The target is a phosphopantetheine-binding protein from an unclassified Alkalinema.

Target sequence: MTEIQIKETIFKLLKNIAPDSSPEALGQEDDVRETLGIDSYDFLNFMIGLNEEFGVEIPETDYGKLITLNDMTQYILAHAQS

Starting antibody Fv, with heavy (HC) and light (LC) chains each numbered sequentially: VH: EVQLVESGGGLVQPGGSLRLSCAASGFTSSEDRMHWVRQAPGKGLEWVASISLRTSRTSYADSVKGRFTISADTSKNTAYLQMNSLRAEDTAVYYCARITLRFDEGEEPSTLKLEDYWGQGTLVTVSS VL: DIQMTQSPSSLSASVGDRVTITCRASQSINASLAWYQQKPGKAPKLLIYSKFGLQSGVPSRFSGSRSGTDFTLTISSLQPEDFATYYCQQLWFPPHTFGQGTKVEIK

The structures and binding effects here are model predictions, and experiments might show otherwise.

## HC Thr55

HC Thr55, in CDR-H2, grazes the target's loop of Gly37, Ile38 and Asp39. Will the target be bound less tightly after we change threonine 55 to proline? No, it is predicted to be bound about as tightly as by the reference, our best design so far, which stays as it is. Proline rests on target Gly37 while HC Arg54 stops packing on Asp39, perhaps an even trade.

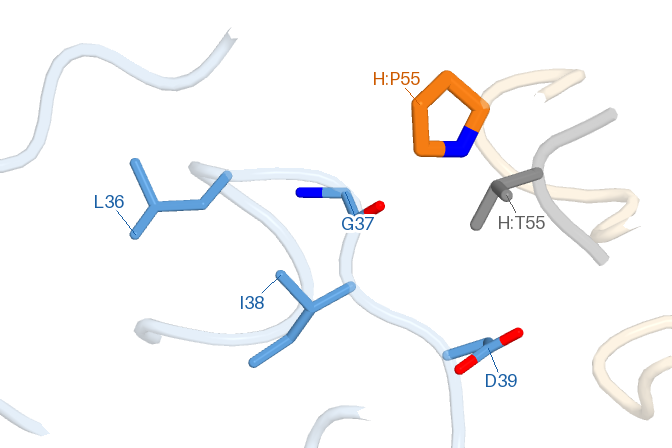
HC threonine 55 to proline beside target Gly37, Ile38 and Asp39, with the old side chain gray, the new one orange and target residues blue. The close-ups each come from a single predicted structure, whose polar contacts are dashed; a bond that most other predictions lack is treated as absent in the text.

## LC Tyr49

The framework residue LC Tyr49 lies against target Leu44. Does changing tyrosine 49 to phenylalanine weaken the binder's hold? No, the modelled hold is essentially unaffected, and tyrosine stays. The new ring packs on target Ile48, as does LC Lys51, so one hydrophobic contact seems to replace another.

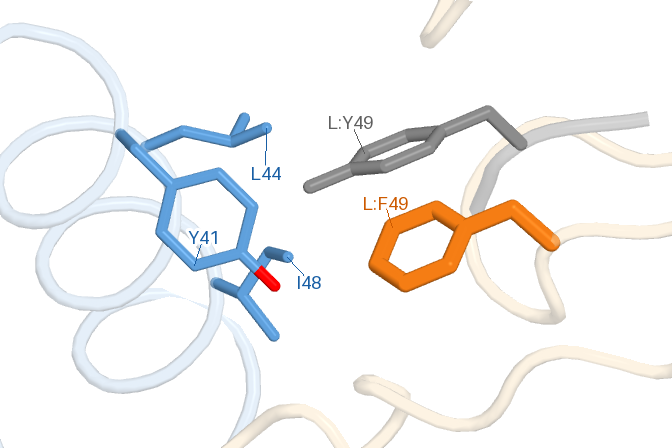
LC tyrosine 49 to phenylalanine, with target Tyr41, Leu44 and Ile48.

## HC Ser52

HC Ser52, in CDR-H2, hydrogen-bonds to target Asp39. Is serine 52 to aspartate harmful or helpful? Harmful, the prediction says. The new carboxylate sits close to target Asp39 and Asp42, and repulsion between like charges probably outweighs the hydrogen bonds gained from HC Asp32 and His35 to target Ser40 and Tyr41.

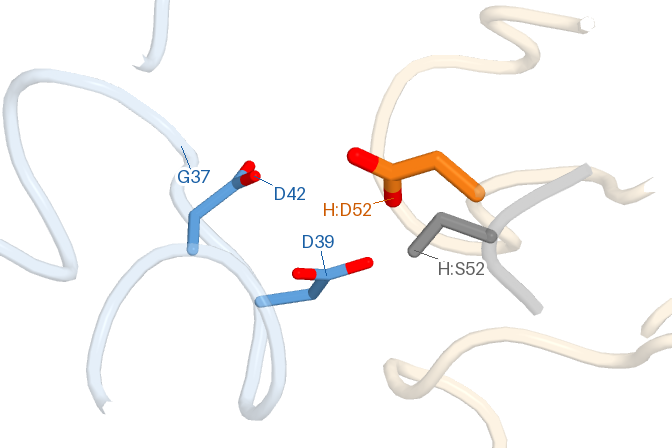
HC serine 52 to aspartate, with target Gly37, Asp39 and Asp42.

## HC Ser52 again

Now exchange that hydrogen-bonding residue for an uncharged one. How should serine 52 to isoleucine rank against the reference? Below it in predicted binding, so serine stays. Isoleucine packs on target Asp39 but cannot hydrogen-bond through its side chain. Both replacements lose that bond and HC Arg54's packing on Asp39, which suggests that a small hydroxyl suits this spot.

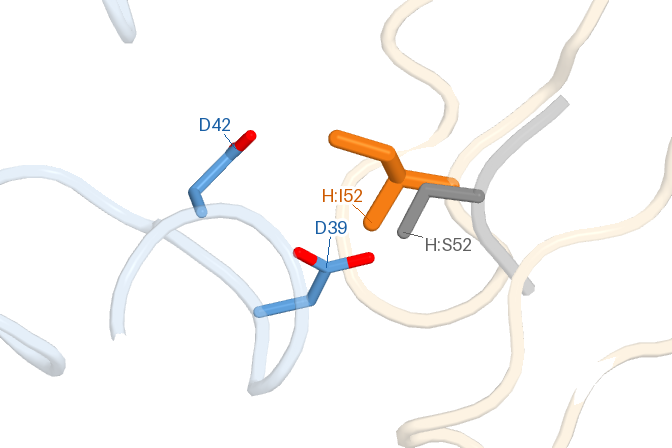
HC serine 52 to isoleucine, with target Asp39 and Asp42.

## LC Ala31

LC Ala31, in CDR-L1, only brushes target Ile48 and Glu52. What does alanine 31 to serine do to affinity? It raises the predicted affinity, and this mutant becomes the reference. Serine touches the same residues just as lightly, so the contacts do not explain the gain, though a hydroxyl may be a better neighbour for glutamate.

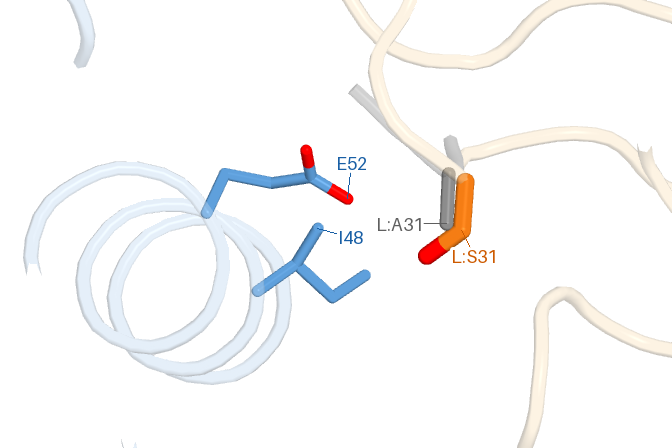
LC alanine 31 to serine, with target Ile48 and Glu52.

## LC Ser32

Next door, LC Ser32 hydrogen-bonds to target Asn45. Will the target be bound less tightly after serine 32 to tyrosine? Yes, far less tightly by prediction, and we keep serine. The mutant has no reliable pose from which to read contacts. Plausibly the ring is too large for a place so close to the target's helix.

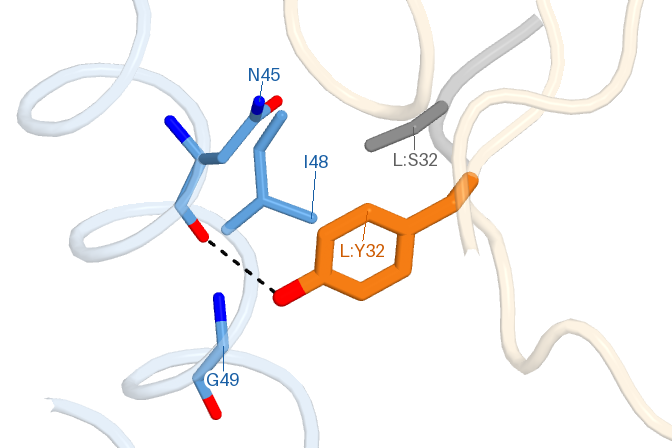
LC serine 32 to tyrosine, with target Asn45, Ile48 and Gly49.

## HC Leu101 and LC Lys51

HC Leu101, in CDR-H3, packs on target Ser40 and Leu44, while LC Lys51, in CDR-L2, forms a salt bridge with target Glu57. Do leucine 101 to lysine and lysine 51 to tyrosine together loosen the hold? Yes, the computed hold is greatly reduced, and neither is kept. The complex cannot be placed with confidence. A charge against Leu44 could be costly, as could losing the salt bridge, but we cannot divide the blame.

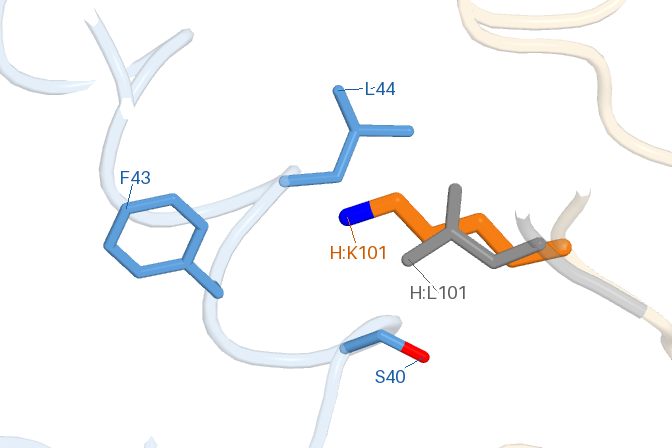
HC leucine 101 to lysine, with target Ser40, Phe43 and Leu44.

## LC Tyr49 again

In the reference that carries LC Ser31, LC Tyr49 makes only glancing contact with target Tyr41 and Leu44. Is tyrosine 49 to phenylalanine harmful or helpful here? Harmful, apparently: predicted binding falls, and tyrosine stays. Phenylalanine packs on Leu44, and contacts shift elsewhere, including the hydrogen bonding between HC Glu31 and target Ser40. None of this clearly explains the loss, but a mutation's effect evidently can depend on its background.

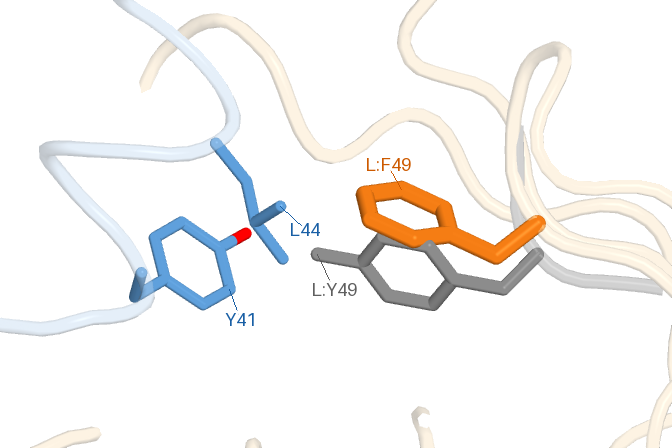
LC tyrosine 49 to phenylalanine, with target Tyr41 and Leu44.

## HC Arg33 and Arg57

HC Arg33, in CDR-H1, forms salt bridges with target Asp39 and Asp42 and packs on Tyr41. HC Arg57, in CDR-H2, also pairs with Asp42. Where should a mutant with arginine 33 to isoleucine and arginine 57 to tyrosine rank? Far below the reference in predicted binding, so it is set aside. No trustworthy pose emerges. Removing both positive charges presumably leaves the aspartates poorly compensated.

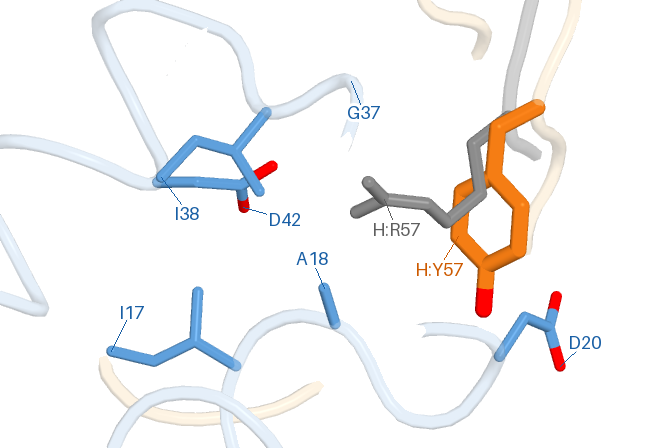
HC arginine 57 to tyrosine, with the mutant laid onto the earlier design's pose near target Gly37, Ile38 and Asp42.

## HC Arg33 and Ser110

Take HC Arg33 with its salt bridges again, and HC Ser110 of CDR-H3, which skims target Glu60 and Thr61. What do arginine 33 to isoleucine and serine 110 to isoleucine do to affinity? They lower the predicted affinity sharply, and both are dropped. Ile33 packs on target Asp39 and Tyr41, Ile110 just reaches Gly64, and HC Glu31 loses its hydrogen bonds to Ser40. The missing salt bridges are the likeliest cause, though they are not tested alone.

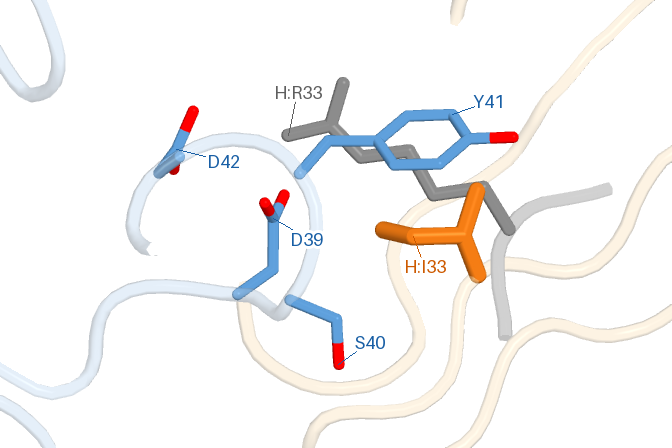
HC arginine 33 to isoleucine, with target Asp39, Ser40, Tyr41 and Asp42.

## LC Asn30

LC Asn30, in CDR-L1, rests against target Glu52. Will the target be bound less tightly after asparagine 30 to tyrosine? No, more tightly according to the prediction, and this is our new reference. Tyrosine packs on target Leu13, Gly49, Glu52 and Glu53 and hydrogen-bonds to Glu53. Glycine probably leaves room for the ring, and the wider contact seems to outweigh a lost salt bridge between HC Arg54 and target Glu34.

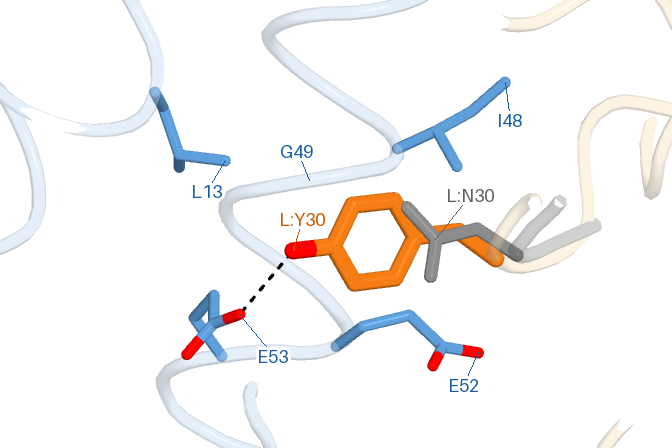
LC asparagine 30 to tyrosine, with target Leu13, Gly49, Glu52 and Glu53.

## HC Glu108 and LC Lys51

HC Glu108, in CDR-H3, has no lasting contact with the target, and LC Lys51 now only grazes target Asn51 and Glu57. Do glutamate 108 to serine and lysine 51 to tyrosine reduce the hold? Yes, the modelled hold weakens, and the reference stands. Neither new residue engages the target steadily. HC Arg54 regains its salt bridge, but LC Phe52 comes away from target Leu44 and Glu60, so the damage may be indirect.

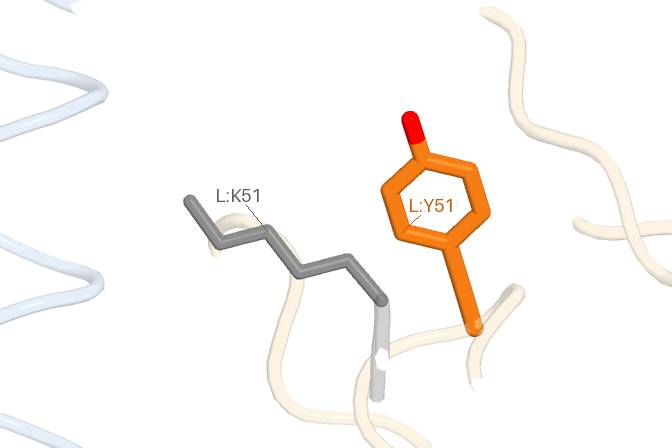
LC lysine 51 to tyrosine, with the old binder laid onto the new pose and no target residue near enough to draw.

## HC Arg33 and Phe103

HC Arg33 still pairs with the target's aspartates, and HC Phe103, in CDR-H3, packs on target Tyr63. Are arginine 33 to tyrosine and phenylalanine 103 to glycine harmful or helpful? Very harmful to predicted binding, and neither goes forward. Tyr33 keeps the contact with target Tyr41 but forms no salt bridges. Gly103 makes no steady contact, and HC Leu112 leaves target Glu60. Lost charge pairing and lost aromatic packing could both contribute.

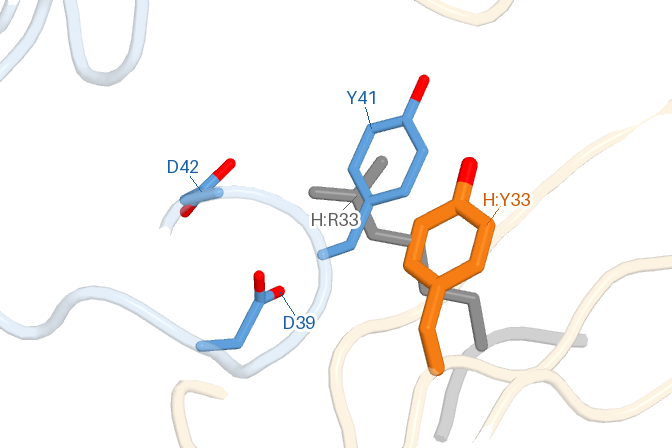
HC arginine 33 to tyrosine, with target Asp39, Tyr41 and Asp42.

## HC Leu112 and LC Trp92

HC Leu112, in CDR-H3, lies on target Leu44 and Glu60, and LC Trp92, in CDR-L3, on target Asn45. How should leucine 112 to phenylalanine with tryptophan 92 to tyrosine rank? Above the reference in predicted binding, so both are carried forward. Phe112 keeps leucine's partners and adds target Ser40, Phe43 and Tyr63. Tyr92 packs on target Asn16, Ile17 and Asn45 and hydrogen-bonds to Asn16. Each ring appears to cover its site more fully, but the credit belongs to the pair.

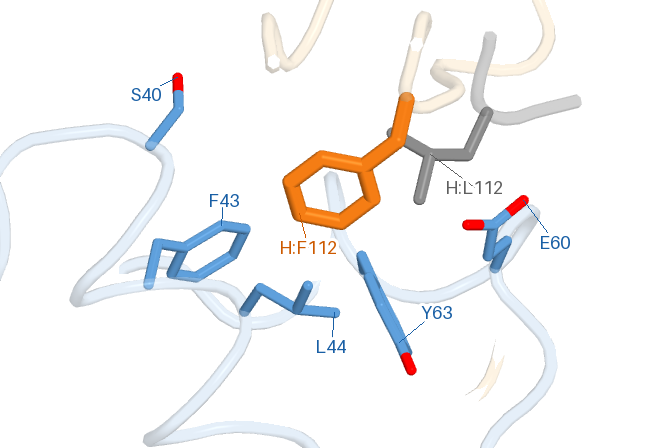
HC leucine 112 to phenylalanine, with target Ser40, Phe43, Leu44, Glu60 and Tyr63.

## HC Arg102 and Leu114

In CDR-H3, HC Arg102 lightly touches target Ser40, and HC Leu114 has no stable contact. What do arginine 102 to tyrosine and leucine 114 to tyrosine do to affinity? Nothing meaningful; predicted affinity holds steady, and the reference is unchanged. Neither ring settles on the target, which is probably why they add nothing, and HC Pro109 loses its packing on target Thr61 at little apparent cost.

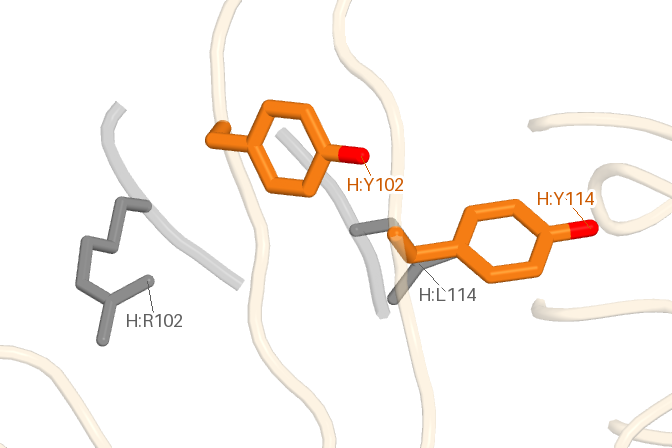
HC arginine 102 to tyrosine and leucine 114 to tyrosine, with the old binder laid onto the new pose and no target residue near enough to draw.

## What the target wants

The best design combines LC alanine 31 to serine, asparagine 30 to tyrosine and tryptophan 92 to tyrosine with HC leucine 112 to phenylalanine. It is predicted to bind far better than the start, with a confidently modelled interface.

Its sequence: VH: EVQLVESGGGLVQPGGSLRLSCAASGFTSSEDRMHWVRQAPGKGLEWVASISLRTSRTSYADSVKGRFTISADTSKNTAYLQMNSLRAEDTAVYYCARITLRFDEGEEPSTFKLEDYWGQGTLVTVSS VL: DIQMTQSPSSLSASVGDRVTITCRASQSIYSSLAWYQQKPGKAPKLLIYSKFGLQSGVPSRFSGSRSGTDFTLTISSLQPEDFATYYCQQLYFPPHTFGQGTKVEIK

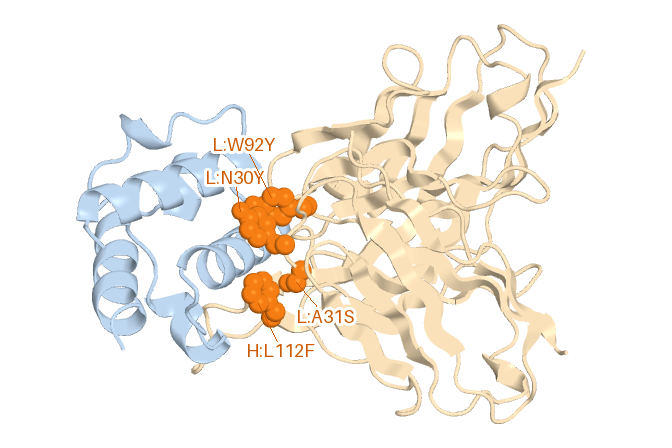
The final complex, with the target pale blue, the binder pale orange and side chains that differ from the start as orange spheres.

At target Asp39 and Asp42, the predictions favor positive charge from HC Arg33 and Arg57 and a small hydrogen-bond donor at HC Ser52. Over target Phe43, Leu44 and Tyr63, they favor hydrophobic and aromatic side chains, supplied by HC Leu101, Phe103 and Phe112 and LC Phe52.

Along the helix from target Asn45 to Glu53, they favor serines at LC 31 and 32, which in the final model hydrogen-bond to Glu52 and Asn45 respectively. Tyrosines suit LC 30 and 92, where the rings can pack and also hydrogen-bond to target Glu53 and Asn16.

The predictions argue against an acidic or purely hydrophobic residue at HC 52, a bulky ring at LC 32 and phenylalanine at LC 49. Every mutant lacking HC Arg33, Leu101, Phe103 or LC Lys51 also fares worse, though always with a second mutation present. Aromatic rings appear to pay only where they have both room and a target surface to lie on.